Minibinder designs against ribosomal protein bS20

The target is small ribosomal subunit protein bS20 from the Patescibacteria group.

Target sequence: MPIKPAAFKALRQTKKRTARNTKIRSDLEALVRRVRKTAGSDAAKAADWFRQTVKAIDRAVQRGVLKKNTAARTKSRLAKLIKSAAKR

Starting binder: SDKEVDEIVDKIIEIIADGKDLKKKARTYLDEAKAKYDFSKELLYAVLDLLTLRLANYDDGSKEFDKLADALEKVLDSEDFSADDFIDAIVDAL

A model of the two together, with the target as the first chain:
Amino acid sequence: MPIKPAAFKALRQTKKRTARNTKIRSDLEALVRRVRKTAGSDAAKAADWFRQTVKAIDRAVQRGVLKKNTAARTKSRLAKLIKSAAKR
Amino acid sequence: SDKEVDEIVDKIIEIIADGKDLKKKARTYLDEAKAKYDFSKELLYAVLDLLTLRLANYDDGSKEFDKLADALEKVLDSEDFSADDFIDAIVDAL
Repeated sequence: MPIKPAAFKALRQTKKRTARNTKIRSDLEALVRRVRKTAGSDAAKAADWFRQTVKAIDRAVQRGVLKKNTAARTKSRLAKLIKSAAKR
Repeated sequence: SDKEVDEIVDKIIEIIADGKDLKKKARTYLDEAKAKYDFSKELLYAVLDLLTLRLANYDDGSKEFDKLADALEKVLDSEDFSADDFIDAIVDAL
């Protein structure tokens, strides 16, 4: 089922975001990138970055910046990445 | 690379935010990006992960963005992976 027009309308109408929420999300993106970058080369560092990322995700949920479903998906995706890289 | 992932995610968000000719613009851009970059599973998983975080700003509690993410992940997890299927899933959602 395609994304409802209301979801697209909200995205288009709220291009501007608060500086705080933007920074929290930008910091999360940076942490996700660090997990992805280190997963193939340094398992210990990747695990440490993953732990830090989980903490940041949980705090973002508490602050209402991130919804629970998105948080669960992001954690699951990163855990799978680390697990897949460890098999190499 | 991170730069390629950022460009793809930024452009998808830009197309959605512009709000005009979403399917056509998304198809045109993603076909061009596929021709320019290696649309490996690794690159597209990174796109999925970062796009999911970007769209979270606008999640109104509906399941629409979750359904998109589920569709993209299903394509990427497939044994018969195709970059065209990934592009189709995005275009179909818009």

All structures and outcomes here are model predictions, and none has been tested by experiment.

Design 1. Leu53→Arg + Ala69→Thr + Asp70→Glu seems to hurt predicted binding badly relative to the starting binder, which remains the parent. No reliable complex emerges. Binder Leu53, in helix 3, lies against target Glu29 and Val32, where a charged arginine may fit poorly. The other two changes alter residues touching target Arg73, so blame cannot be assigned.

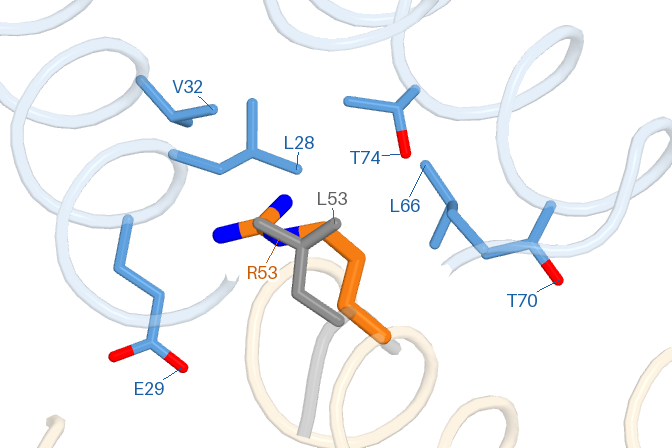
Leu53→Arg, with the old side chain gray, the new one orange, and target residues including Glu29 and Val32 blue. These views use one predicted model apiece and draw its polar contacts as dashes; the text follows the consensus of the predictions, so the two can differ.

Design 2. For Phe65→Ala, predicted binding is down, and the parent stays. In helix 4, the binder's ring rests on target Ile3 and Ala7, while alanine holds neither. Binder Asn57 also loses its hydrogen bond to target Arg25. New packing elsewhere apparently cannot replace a large hydrophobic group here.

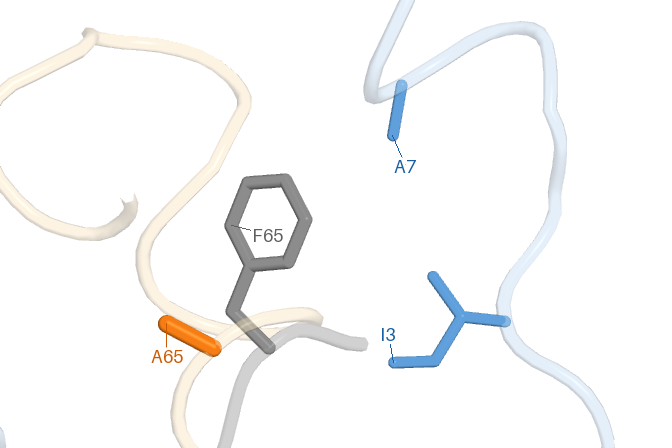
Phe65→Ala beside target Ile3 and Ala7.

Design 3. The Asp6→Arg + Asn57→Ile + Asp66→Tyr variant is predicted to bind far more weakly than the parent and is dropped. Its placement on the target is uncertain. The original side chains provide, respectively, a salt bridge to target Arg33 and hydrogen bonds to target Arg25 and Asn69. Any of these losses could matter, as could repulsion between the new arginine and target Arg33.

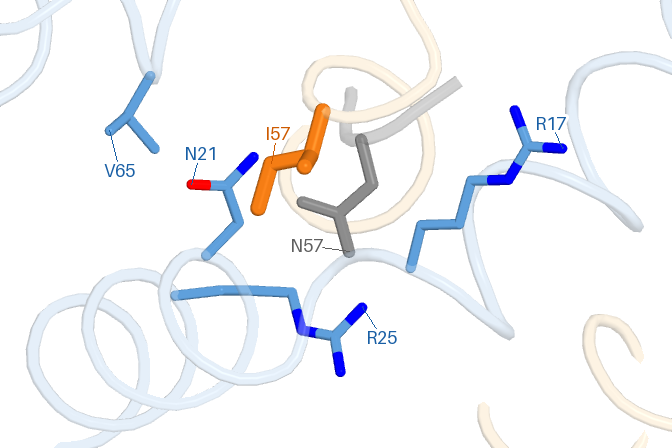
Asn57→Ile near target Arg17, Asn21, Arg25 and Val65.

Design 4. Lys67→Tyr + Glu73→Ser + Leu94→Phe appears to hurt modelled binding and is not kept. Binder Glu73, in helix 4, pairs with target Arg73, Arg77 and Lys80, whereas the short, neutral serine only grazes Arg77. At the binder's end, Phe94 makes less contact with target Phe8 than leucine does. Both losses may contribute.

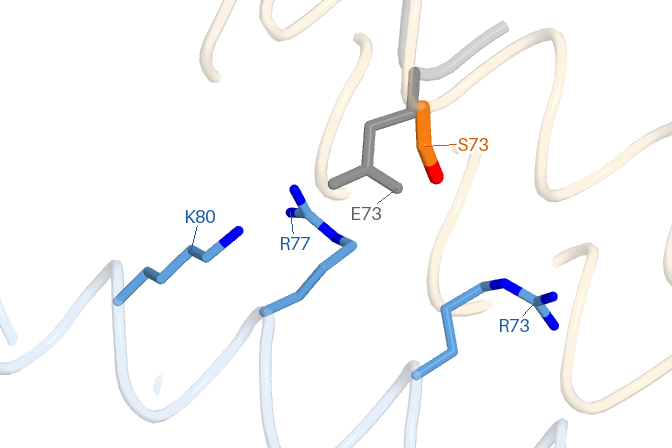
Glu73→Ser with target Arg73, Arg77 and Lys80.

Design 5. The call for Gly19→Asp + Leu48→Trp + Glu64→Val is that predicted binding is down. Binder Trp48 gains packing against target Arg77, but Val64, in helix 4, gives up the glutamate's contacts with target Ile3 and Lys4. The whole binder also shifts, obscuring each change's role. The parent stands.

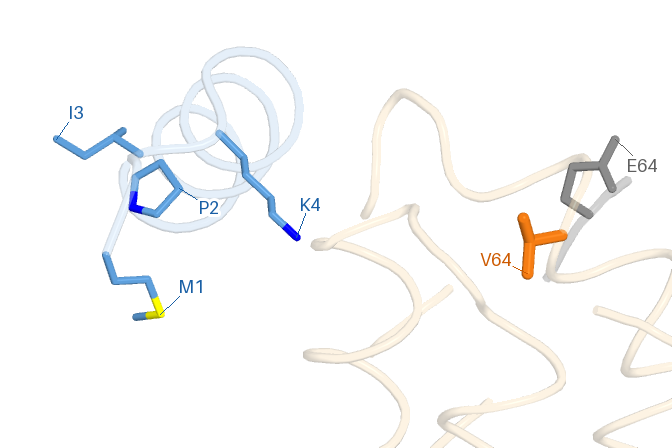
Glu64→Val near target Met1, Pro2, Ile3 and Lys4.

Design 6. The Thr52→Asp variant is predicted to bind far more strongly than the parent and replaces it. In helix 3, the binder's threonine only brushes target Thr70 and Arg73. Aspartate sits against target Thr70 and forms salt bridges with both Arg73 and Arg77. Contacts also rearrange elsewhere, but the likeliest explanation is that one compact carboxylate serves two target arginines a helical turn apart.

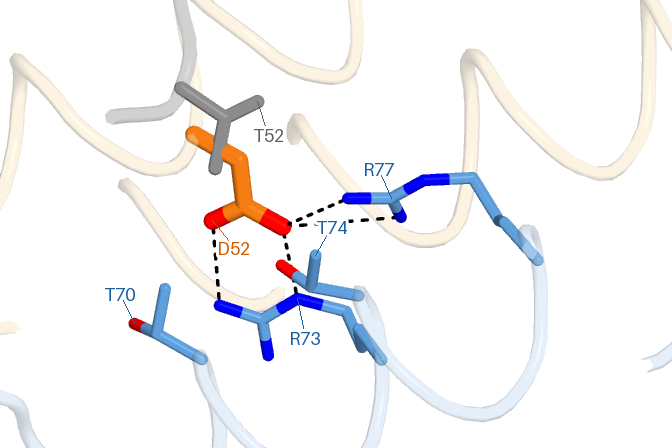
Thr52→Asp among target Thr70, Arg73, Thr74 and Arg77.

Design 7. Leu48→Asp + Asp52→His + Asp77→Gln seems to damage computed binding severely and is discarded. Binder His52 touches target Arg73 but loses both salt bridges, and binder Gln77 loses the bridge to target Lys80. New charge pairs, including binder Asp48 with target Arg77, do not compensate, suggesting that an acid's placement matters.

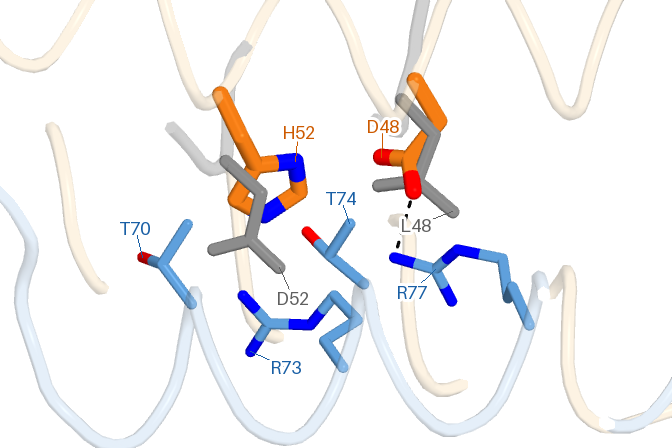
Asp52→His and Leu48→Asp with target Thr70, Arg73, Thr74 and Arg77.

Design 8. For Asp2→Gln + Asp49→Leu + Asp60→Glu, predicted binding is sharply down, so the parent stays. In helix 3, binder Leu49 reaches target Thr74 and Leu78 but forfeits salt bridges to Arg36 and Arg77. Binder Gln2 trades bridges to target Arg33 and Lys37 for a hydrogen bond to Arg36. The lost charge pairs probably outweigh the added packing, which includes binder Glu60 against target Ala10.

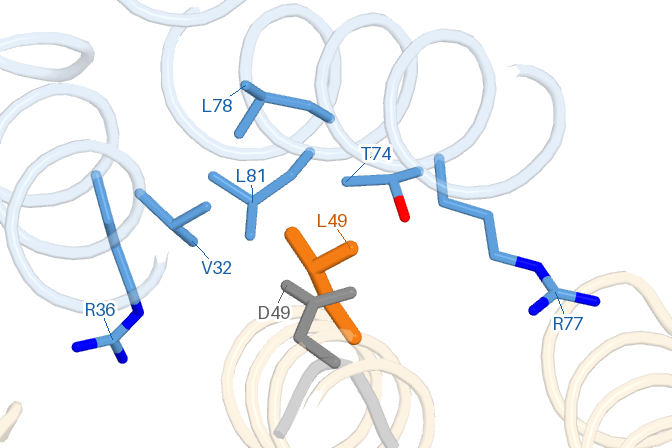
Asp49→Leu amid target Val32, Arg36, Thr74, Arg77 and Leu78.

Design 9. The Asp21→Asn + Asp52→Thr + Phe65→Ile variant has much weaker modelled binding than the parent and is set aside. Binder positions 21 and 65 have no stable target contact in either this parent or the variant. Suspicion therefore falls on binder Thr52, which loses hold of target Thr70, Arg73 and Arg77, undoing the change isolated in design 6.

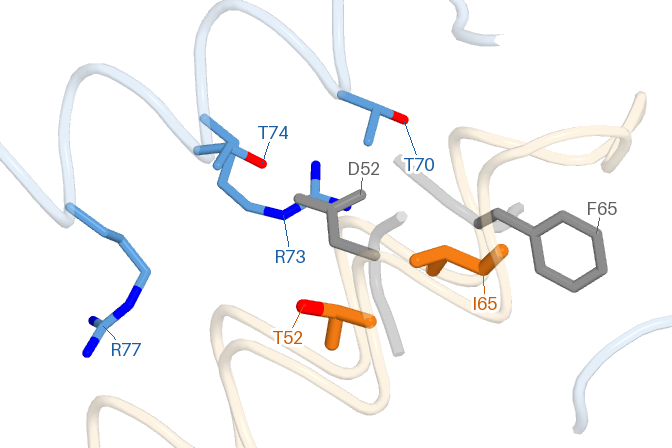
Asp52→Thr and Phe65→Ile, shown with target Thr70, Arg73, Thr74 and Arg77.

Design 10. Ile16→Met + Leu50→Ile + Glu73→Asp seems to help predicted binding, and all three changes enter the new parent. Binder Met16, in helix 1, reaches target Phe8, where the outgoing parent's isoleucine makes no lasting contact. Binder Ile50 keeps target Glu29 and adds Arg33. The shorter binder Asp73 retains target Arg77 but releases Lys80, while binder Asp70 gains a bridge to target Arg73. No single change can claim the gain.

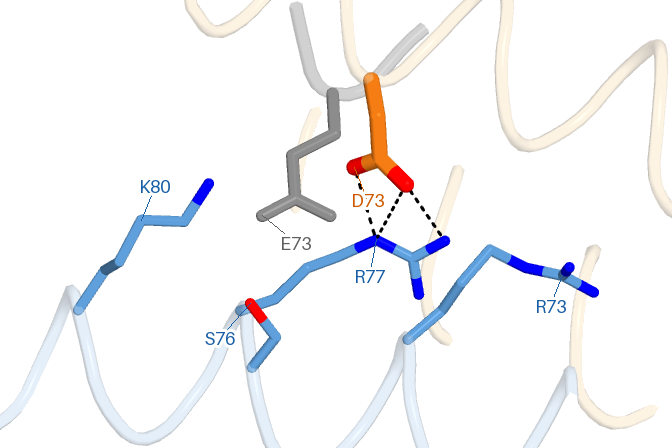
Glu73→Asp facing target Arg73, Ser76, Arg77 and Lys80.

Design 11. The call for Met16→Ile + Asp52→Thr + Asp73→Glu is that computed binding is down, and design 10 remains the parent. Binder Ile16 adds contact with target Leu11, and binder Glu73 regains target Lys80. Binder Thr52, however, offers only a hydrogen bond to target Arg77 in place of the salt bridges, again pointing to a need for charge there.

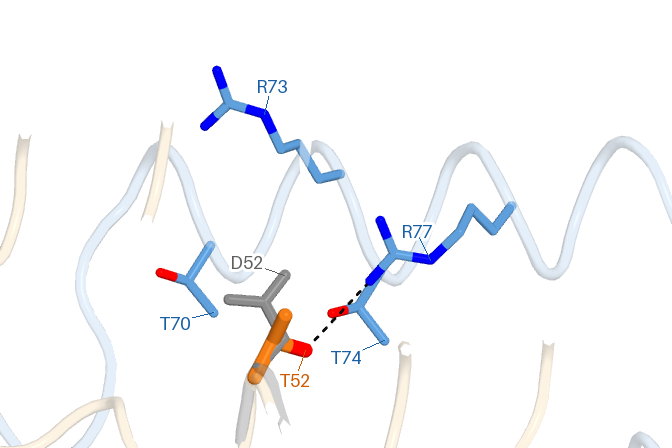
Asp52→Thr beside target Thr70, Arg73, Thr74 and Arg77.

Design 12. The Leu48→Ala variant is expected to bind more weakly than the parent and is dropped. In helix 3, the binder's leucine lies against target Arg77, which alanine scarcely reaches. Arginine has a long hydrocarbon stem, and leucine may usefully cover it while nearby acids engage the charged tip.

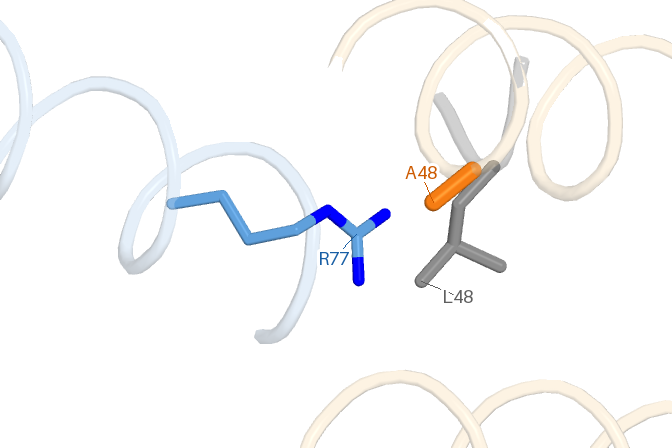
Leu48→Ala next to target Arg77.

Design 13. Met16→Ile + Asp59→Ser + Asp77→Glu seems not to matter for predicted binding, so the parent stays. Binder Ile16 keeps target Phe8 and adds Leu11, and binder Glu77 preserves the bridge to target Lys80. Ser59, in a binder loop, loses the bridge to target Lys67, a loss that may be minor or offset by added packing.

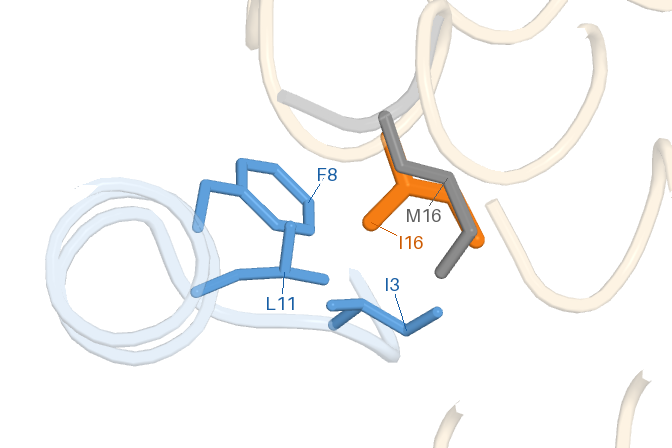
Met16→Ile with target Ile3, Phe8 and Leu11.

Design 14. For Leu48→Ala + Asp60→Gln + Ala93→Gly, modelled binding is down, and nothing carries forward. In helix 5, binder Gly93 loses both packing and a backbone hydrogen bond with target Ile3, perhaps because glycine is more flexible. Binder Ala48 again falls short of target Arg77 and is unfavorable alone, so the cost of glycine remains unclear.

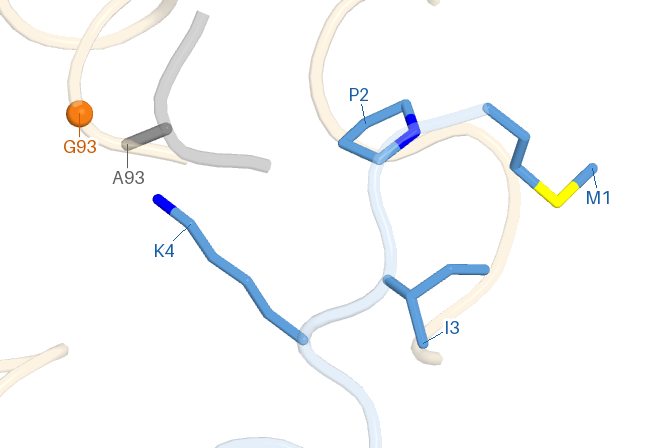
Ala93→Gly near target Met1, Pro2, Ile3 and Lys4.

Design 15. The Ala46→Asp + Asp52→Gln + Tyr58→Thr variant has far weaker predicted binding than the parent and is discarded. Binder Gln52 still touches target Thr70 and hydrogen-bonds to Arg73, but cannot form salt bridges. Binder Thr58 keeps target Leu11 while exchanging Thr14 for Ala10. A new bridge from binder Asp46 to target Arg36 does not rescue the set, consistent with position 52 needing its own charge.

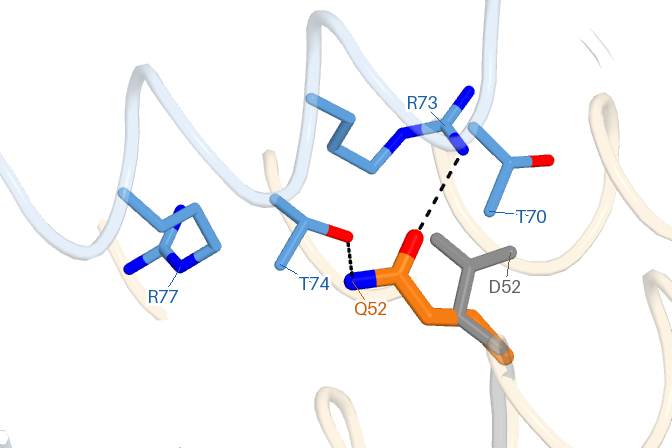
Asp52→Gln among target Thr70, Arg73, Thr74 and Arg77.

Design 16. Leu53→Met appears to make little difference to computed binding and is not adopted. The binder's leucine touches target Leu28, Glu29 and Leu66, while methionine touches Glu29 and Val32. This largely nonpolar patch apparently accepts either hydrophobic shape.

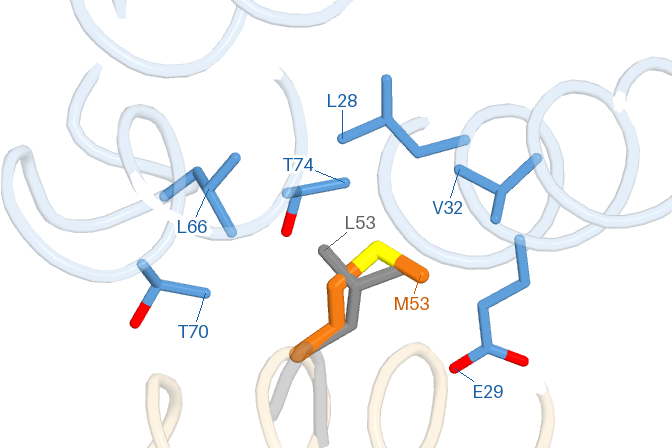
Leu53→Met amid target Leu28, Glu29, Val32 and Leu66.

Design 17. The call for Met16→Ile + Asn57→Asp + Ala69→Val is that predicted binding is flat, and the parent stands. Binder Asp57, in helix 3, replaces a hydrogen bond to target Arg25 with a salt bridge. Binder Ile16 and Val69 still meet target Phe8 and Arg73, respectively. Each position keeps its partner, which may explain the tie.

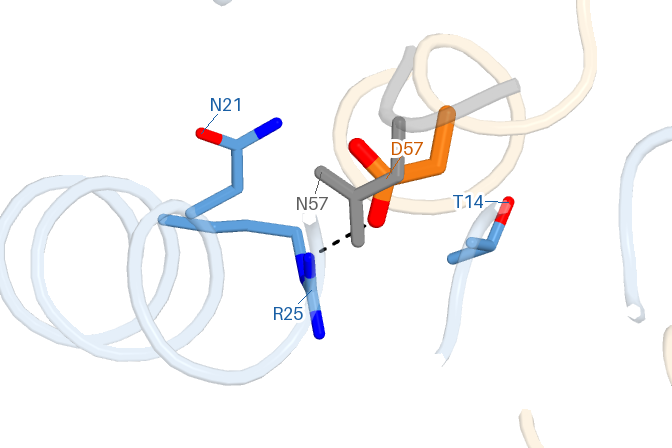
Asn57→Asp near target Thr14, Asn21 and Arg25.

The best overall is design 10, which carries Ile16→Met + Leu50→Ile + Thr52→Asp + Glu73→Asp. Its interface is modelled with confidence, and its predicted binding is far stronger than the starting binder's.

Final binder: SDKEVDEIVDKIIEIMADGKDLKKKARTYLDEAKAKYDFSKELLYAVLDILDLRLANYDDGSKEFDKLADALDKVLDSEDFSADDFIDAIVDAL

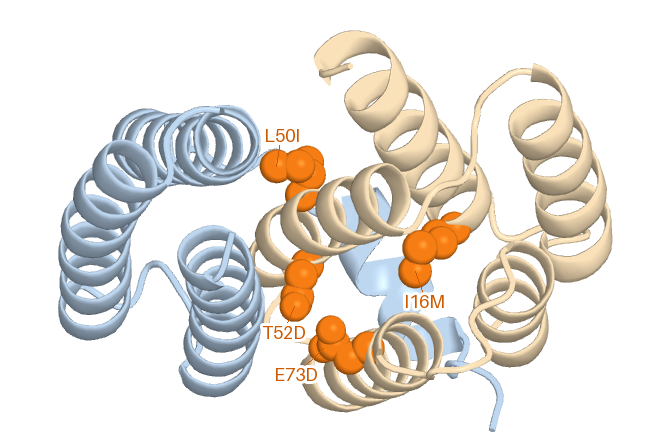
The final complex, with the target pale blue, the binder pale orange and the side chains changed from the start as orange spheres.

The predictions favor well-placed acids against this target's basic helices. The clearest case is binder Asp52, bridging target Arg73 and Arg77: every design that replaces it fares worse. Binder Asp2, Asp6 and Asp49 face target Arg33, Arg36 and Lys37, and binder acids at 66, 70, 73 and 77 line target Arg73, Arg77 and Lys80, although these are varied only in combinations.

The predictions also favor hydrophobic bulk, with binder Leu48 against target Arg77 and binder Phe65 against target Ile3 and Ala7. Binder position 53 accepts leucine or methionine, 16 appears to accept methionine or isoleucine, and 57 asparagine or aspartate. The models argue against trimming positions 48 or 65 to alanine, trading salt bridges for extra packing, or counting on an acid elsewhere to stand in for Asp52.